Side-chain changes in a minibinder against a halobacterial NUDIX hydrolase

The starting design is an 84-residue minibinder that sits against a NUDIX family hydrolase from Halobacteria, making contact through its second and third helices and a short strand. All structures and binding effects described here come from computation and have yet to be confirmed by experiment.

Target sequence: MSTPREAPAPHDLAAGVVVLRENSVLAVYEKDRWGLPKGGSEPGEFFFETAAREAAEETGVEVEIQSLAFTSEIRAPDHRIYLQRFYHATPVADDPTPSPSDPDDEIEAAKFLPLTALGSTLTYRPRVEPLRDWLRDRKPRHYTYDLTREPSDVEK

Starting design: MREATEEELERLLEEIERYLELAIESPDDLEYVVQMMDMFSRDEDGSYAKSEDGKEYRLTEEQAEIIEEKLMELGEELNERKRQ

Co-folded model of the target and the binder:
């Protein structure tokens, strides 16, 4: 009698983009908060492919991936682990005009938001903290967040 | 971290205005824009501000709205000025 193989615990894999224009970053408004364009990986995609596809799907902005900006590994309150990679990307067009274009109607707005206001507009720690660090020195880093407990100091 | 006084709030707003002017003078350098971005944050206890000298202040909801609105307005102004 053979024992069935247990499936490994699935990690939720996602990727997104950091697209800068002047002193602003491309952002999307979803479920009452601003965030970076991002979405789940599909079978057969490298993370950078997911990032570019989701940017176009959510904002209508076609991008060219340049480099890794940061990775967030997140244990959510339901104890699932999310691995999310964010890439610095540049618009293909010279003067991109973002608009919300998600066919599931989850994205309510897409626009370039001023960087000066990110602390008040990007309220999700696993997004705003890595983005701030990357903007200062453009060095890619990996962050780990455990949202089932009080936040601990995270090396920057 | 203690709550900001009215005088400390005014000083924080003056710091924001100064960083805007420095950012205008240095259009290829994001450092001053990042400084303004770092001046306002939230944690599990609420909103706080960080002065350029490193001191941190808890903000009331009213104080936070004042700083948030200022940072948004000046960020938009910065982009408009640089396009001229």
């Amino acid at each position: 009698m053979s024992t069935p193989r247990e499936a490994p615990a699935p990690h939720d894999l996602a990727a997104g983009v950091v697209v800068l224009r002047e002193n602003s970053v491309l952002a999307v408004y979803e479920k009452d908060r601003w965030g970076l364009p991002k979405g789940g990986s599909e079978p057969g995609e490298f993370f950078f492919e997911t990032a570019a596809r989701e940017a176009a799907e959510e904002t209508g902005v076609e991008v060219e991936i340049q480099s890794l900006a940061f990775t967030s590994e997140i244990r959510a309150p339901d104890h699932r682990i999310y691995l999310q990679r964010f890439y610095h990307a540049t618009p293909v067009a010279d003067d991109p005009t973002p608009s919300p274009s998600d066919p599931d109607d989850e994205i309510e707005a897409a626009k370039f938001l001023p960087l000066t206001a990110l602390g008040s507009t990007l309220t999700y720690r696993p997004r705003v903290e890595p983005l701030r660090d990357w903007l200062r020195d453009r060095k890619p880093r990996h962050y780990t967040y455990d949202l089932t407990r009080e936040p601990s100091d995270v090396e920057k | 971290m203690r709550e900001a006084t009215e005088e400390e709030l005014e000083r924080l707003l003056e710091e924001i205005e100064r960083y805007l002017e420095l950012a205008i003078e240095s259009p290829d350098d994001l450092e001053y824009v990042v400084q303004m971005m770092d001046m306002f944050s939230r944690d599990e206890d609420g909103s706080y501000a960080k002065s350029e000298d490193g001191k941190e202040y808890r903000l009331t909801e009213e104080q936070a709205e004042i700083i948030e609105e200022k940072l948004m307005e000046l960020g938009e102004e910065l982009n408009e000025r640089k396009r001229q």

On the binder's second helix, L30, V33, V34, M36 and M37 cover a largely hydrophobic patch around target L115, T116, L118 and L135, while D38 forms salt bridges with target R132 and R136. The strand lays F40 and R42 beside target S120. The third helix runs from that serine past target T116 and A117 to a polar edge at target R21 through S24. Each candidate is made from the best design so far and compared with it.

The first candidate, F40->Y, leaves predicted binding essentially unchanged. Like phenylalanine, tyrosine rests on target G119 and S120 and makes a backbone hydrogen bond to target R132. The added hydroxyl finds no partner on the target, and F40 stays.

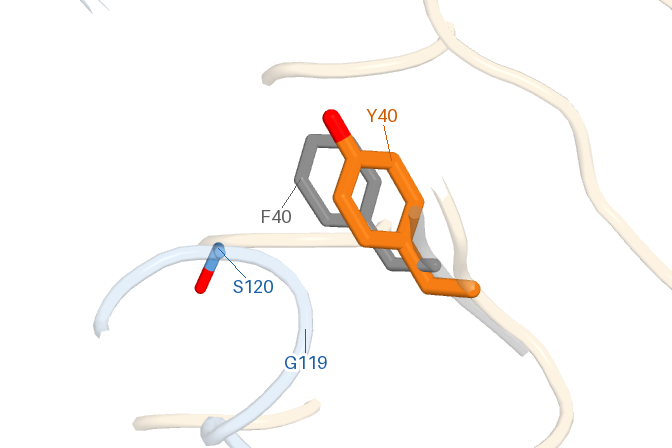
F40->Y beside target G119 and S120, with the old side chain in gray, the new one in orange and target residues in blue. Dashes in these pictures mark polar contacts in a single prediction; the discussion ignores those that don't recur across predictions.

With L71->V + M72->Q, the modelled interaction gets much weaker. L71 lies against target T116 and hydrogen-bonds to it through the backbone, while M72 covers target P114 and A117. The candidate has no reliable docked position. Shortening one nonpolar side chain and making its neighbor polar could spoil this patch, but the effects cannot be separated.

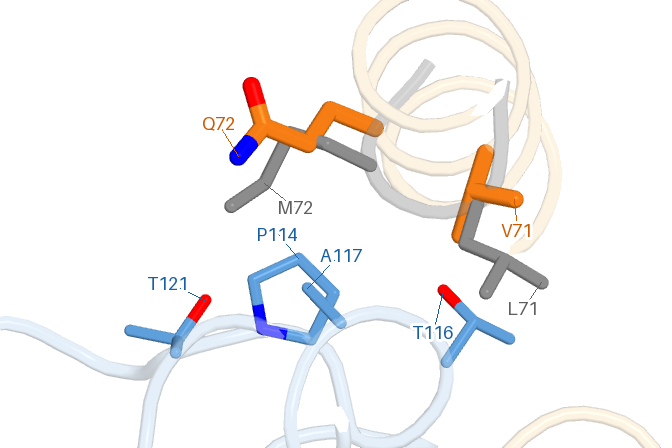
L71->V + M72->Q with target P114, T116, A117 and T121.

M37->V + F40->L underperforms in silico. Originally M37 reaches target L118, R132 and L135, and F40 covers target G119 and S120. Both replacements are smaller and may fill this region less well. The new binding geometry is too uncertain to confirm that, and neither change is tested alone.

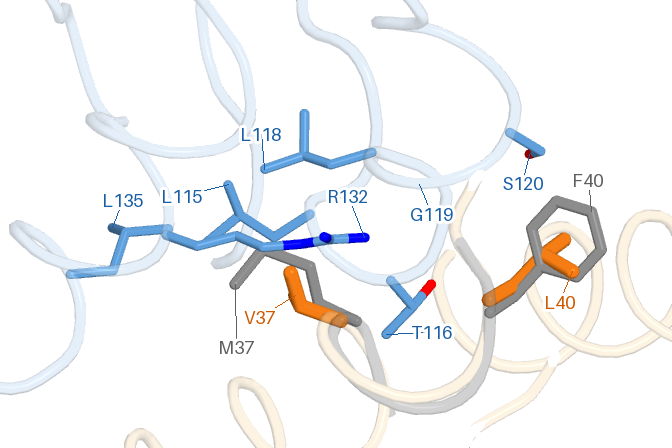
M37->V + F40->L among target L118, G119, S120, R132 and L135.

R83->K scores level with the starting design. Near the binder's C-terminus, arginine forms a salt bridge with target E22 but also lies close to the positive target R21. Lysine only grazes E22. Attraction and repulsion may roughly cancel here, or this edge may simply contribute little. R83 is retained.

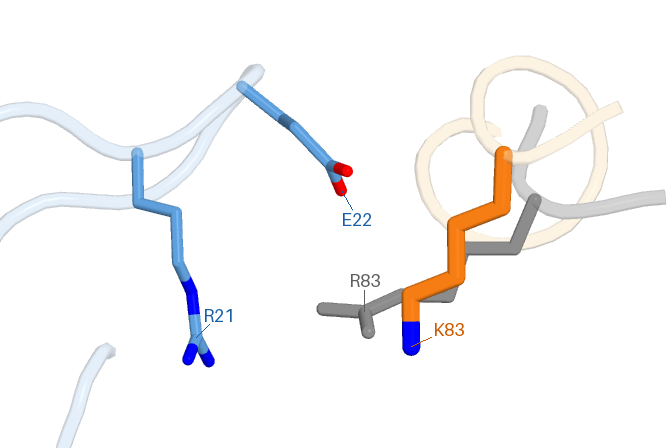
R83->K near target R21 and E22.

For L30->Y, predicted binding stays about the same. Leucine touches target L115, whereas tyrosine also reaches target L20 and L135 and hydrogen-bonds to the backbone of target E22. Elsewhere, binder E68 gains a hydrogen bond to target S120. The contacts do not explain why these additions bring no benefit, and the change is set aside.

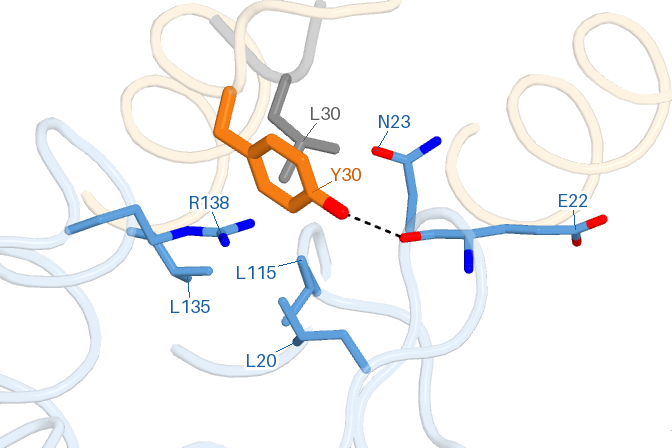
L30->Y with target L20, E22, L115 and L135.

G75->A is inferior by the score. This glycine in the third helix lies just within reach of target P114 and T116, and with alanine the binder can no longer be placed with confidence. Alanine usually suits a helix better than glycine, so a plausible inference is that the close approach to the target leaves no room for a methyl group.

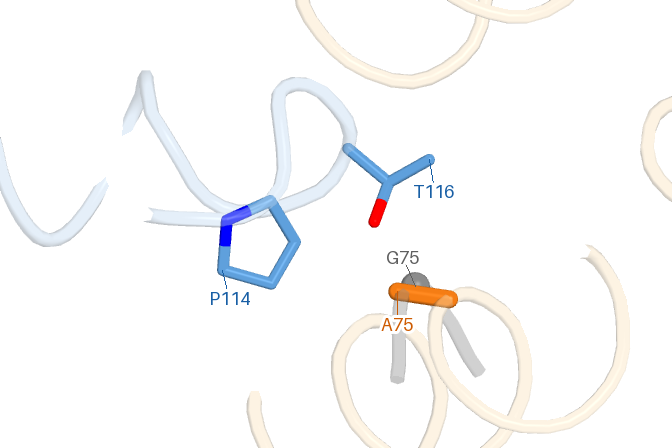
G75->A facing target P114 and T116.

L71->F scores below the starting design. Phenylalanine keeps the leucine's packing and backbone hydrogen bond at target T116 and also touches target A117. No lost contact accounts for the decline, although a rigid ring may fit this spot less comfortably than leucine.

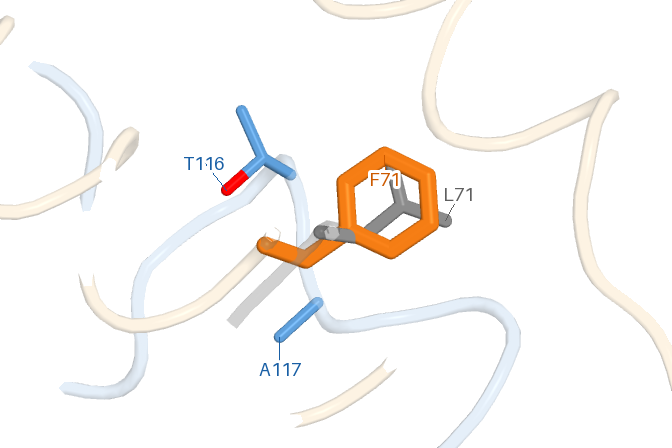
L71->F against target T116 and A117.

Under M36->E, predicted binding is reduced. Methionine in the second helix leans on target T116, while the glutamate version yields no dependable model of the complex. Burying a carboxylate against threonine would mean stripping away its water, a likely cost that methionine avoids.

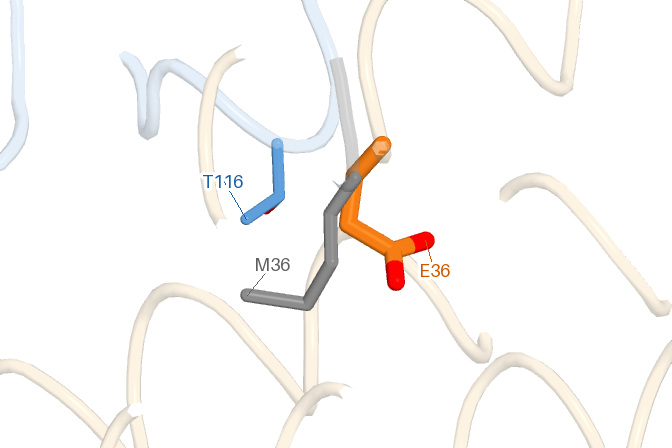
M36->E next to target T116.

G75->L + R83->K underperforms by a wide margin, and its placement on the target is uncertain. Since R83->K alone makes little difference, the leucine is the probable cause. This agrees with the alanine result: a larger side chain facing target P114 and T116 would crowd the interface further. The starting design remains the best design so far.

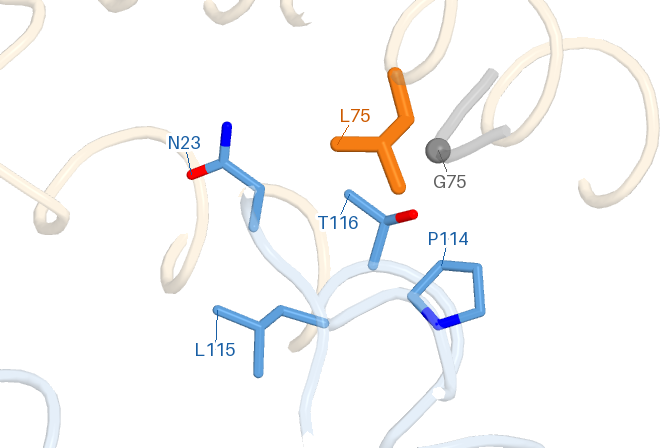
G75->L near target N23, P114, L115 and T116.

With E68->H, the modelled interaction gets stronger. Glutamate in the third helix simply rests against target S120, whereas histidine both packs there and forms a hydrogen bond. A mostly uncharged ring with polar nitrogens seems well suited to lying over a small hydroxyl side chain. This candidate becomes the best design so far, and H68 is carried forward.

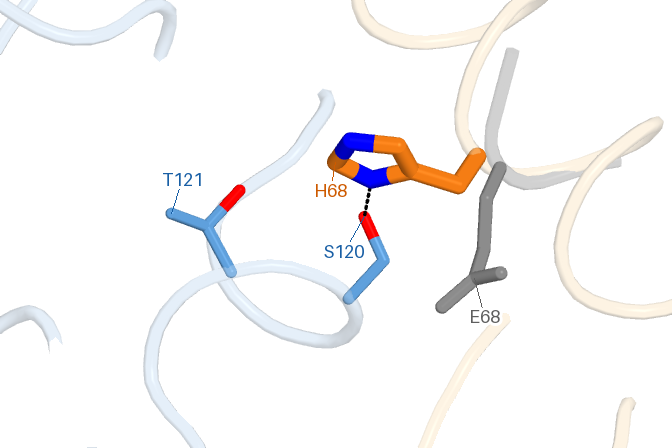
E68->H beside target S120 and T121.

L78->Y scores below that design. Tyrosine keeps the leucine's contact with target N23 and adds a hydrogen bond to it. However, binder N79 loses its hydrogen bonds to the side chain and backbone of N23, and binder R83 comes close to target R21. The new bond appears to come at the expense of a better arrangement next door.

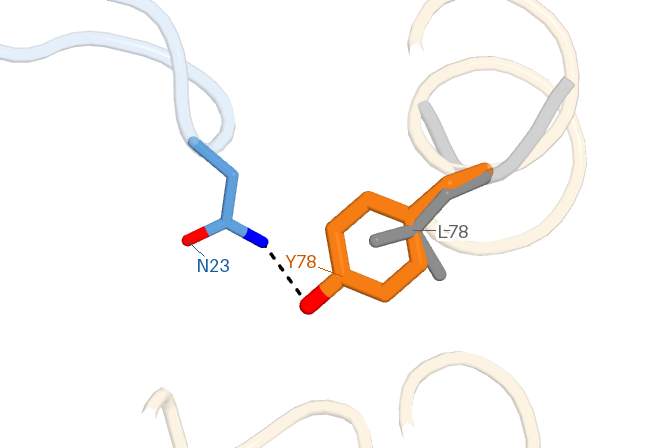
L78->Y against target N23.

For N79->Y, predicted binding is reduced. Asparagine hydrogen-bonds to target N23 and S24, while tyrosine merely lies against target E22. Binder R83 also loses its salt bridge to E22, and binder R42 its hydrogen bond to the backbone of target S120. A compact amide probably matches this polar edge better than a bulky ring.

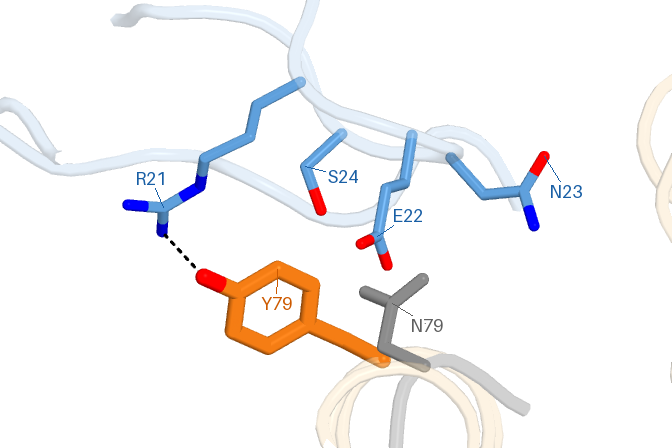
N79->Y with target R21, E22, N23 and S24.

I24->L neither outperforms nor underperforms the best design so far. This position in the binder's first helix makes no lasting contact with the target as either residue, so a neutral result is unsurprising. The change is not adopted on its own.

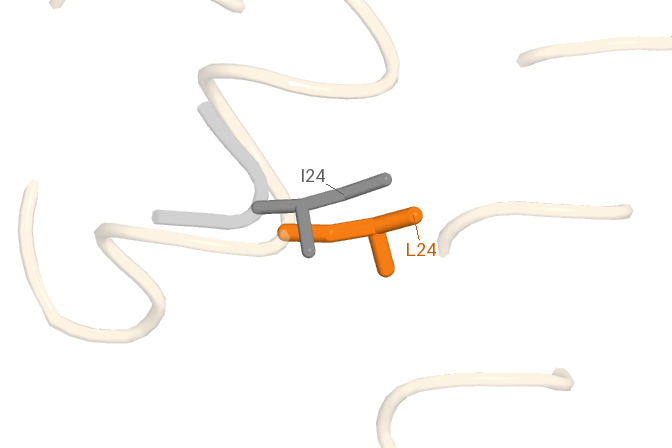
I24->L, with no target residue close enough to be drawn.

H68->N is inferior by the score. Asparagine still touches and hydrogen-bonds to target S120, which suggests that the bond alone does not account for histidine's advantage and that the ring's shape matters too. Binder V33 and M37 gain contacts with target T116 and L115, respectively, while binder R42 loses its bond to the S120 backbone. H68 stays.

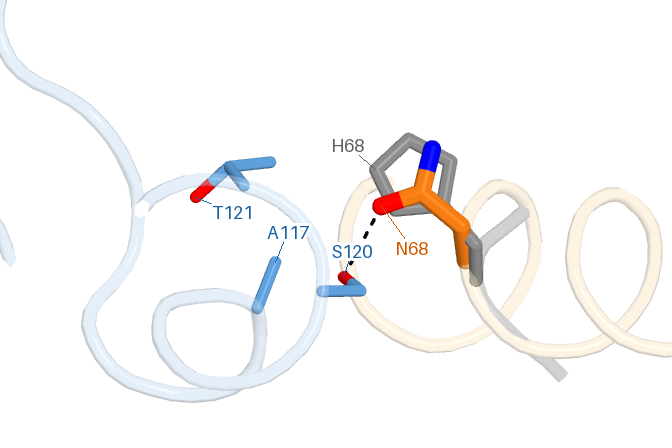
H68->N with target A117, S120 and T121.

I24->L + M72->I outperforms the best design so far in silico. L24 still has no steady contact with the target and is neutral alone, so the gain most likely comes from position 72. Methionine there touches target P114 and A117, while isoleucine touches only A117, and binder H68 now reaches target T121. Meanwhile, binder F40 loses contact with target G119, and binder R42 and N79 lose hydrogen bonds to target S120 and N23, respectively. The contacts offer no clear explanation, though a compact, less flexible side chain may seat the helix better. Both changes are carried forward.

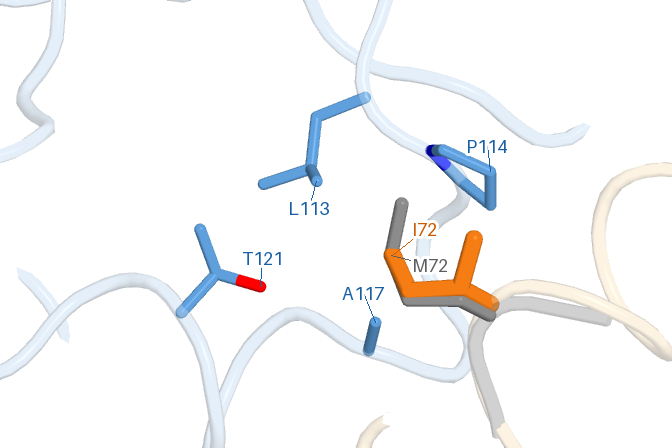
M72->I near target L113, P114, A117 and T121.

With I72->W, the modelled interaction gets weaker. Tryptophan spreads beyond target A117 onto L113, P114 and T121, and binder N79 and R83 pick up packing at the polar edge. Binder L71, however, stops packing against target T116. The large ring may shift the helix out of its preferred position, and I72 is kept.

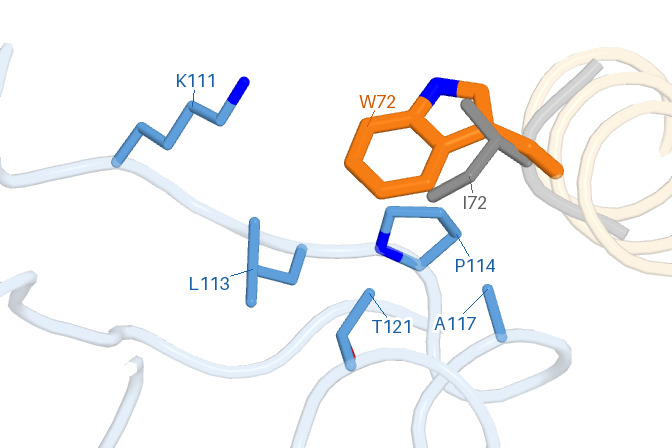
I72->W with target L113, P114, A117 and T121.

V34->L scores far above the best design so far. At this stage, valine in the second helix touches only target R136, whereas leucine reaches L135 as well. Binder F40 regains target G119, while binder M37 gives up target L135 and binder L78 leaves target N23. The longer side chain probably fills the space between L135 and the nonpolar stem of R136 more snugly, and leucine also favors a helix more than valine does. L34 is carried forward.

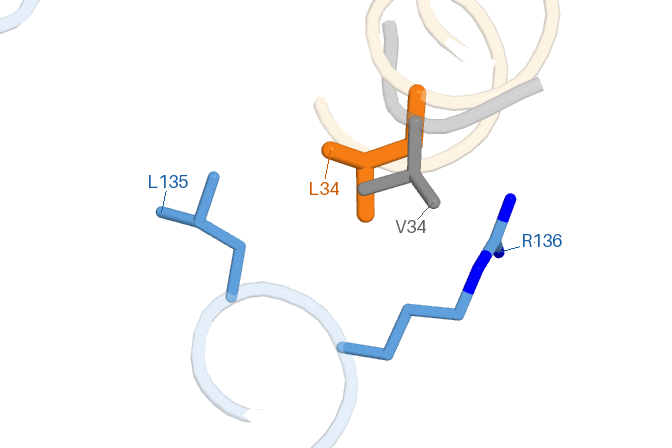
V34->L against target L135 and R136.

For H68->E + N79->D, predicted binding is sharply reduced. Glutamate still touches target S120 but lacks histidine's hydrogen bond there and its contact with target T121. Aspartate keeps the hydrogen bond to target S24 and adds one to the backbone of target N23, yet it places a negative charge near target E22. New packing by binder M37 and E76 does not compensate. Reversing a favorable change and adding a repulsion could both contribute, in unknown proportions, and neither change is kept.

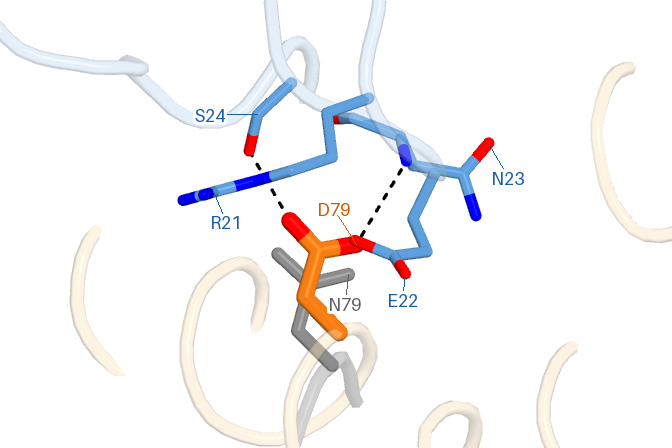
N79->D with target R21, E22, N23 and S24.

The best design overall carries I24->L + V34->L + E68->H + M72->I. It is far superior to the starting design by the score, and its interface is predicted with confidence.

Final design: MREATEEELERLLEEIERYLELALESPDDLEYVLQMMDMFSRDEDGSYAKSEDGKEYRLTEEQAEIIHEKLIELGEELNERKRQ

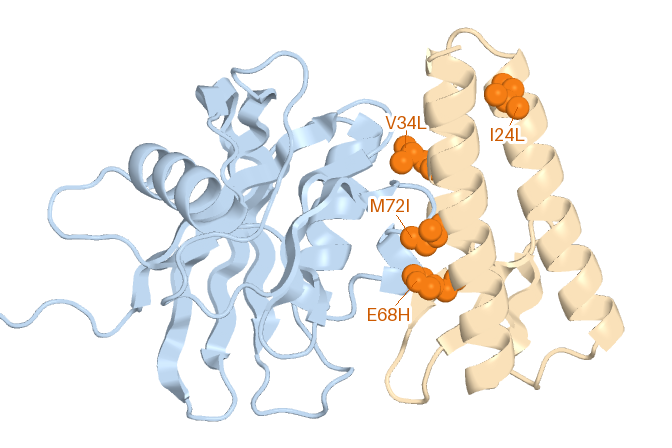
The whole final complex, with the target in pale blue, the binder in pale orange and side chains that differ from the start as orange spheres.

Against this target, the predictions favor a closely fitted nonpolar center. On the binder's second helix, that means leucine at 34 against target L135 and R136, with V33, M36 and M37 covering target L115, T116 and L118. On the strand, either phenylalanine or tyrosine at 40 serves over target G119 and S120. The third helix does best with histidine at 68 against target S120 and T121, leucine at 71 and isoleucine at 72 against target T116 and A117, and glycine at 75.

Around this center, the final model uses polar partners. Binder E31 and D38 meet target R136, and D38 also meets target R132. Binder R42 hydrogen-bonds to the backbone of target G119 and S120, binder D29 to target N23, and the neutral amide of binder N79 to target S24. Binder positions 24, 30 and 83 tolerate the replacements tried.

The predictions disfavor added bulk at binder position 75, the aromatic rings tried at 71, 72, 78 and 79, and a negative charge at 36. Paired changes also caution against shrinking 37 and 40 together, combining a shorter 71 with a polar 72, or making both 68 and 79 acidic. Throughout, a side chain that fits without disturbing its neighbors tends to be favored over one that simply touches more of the target.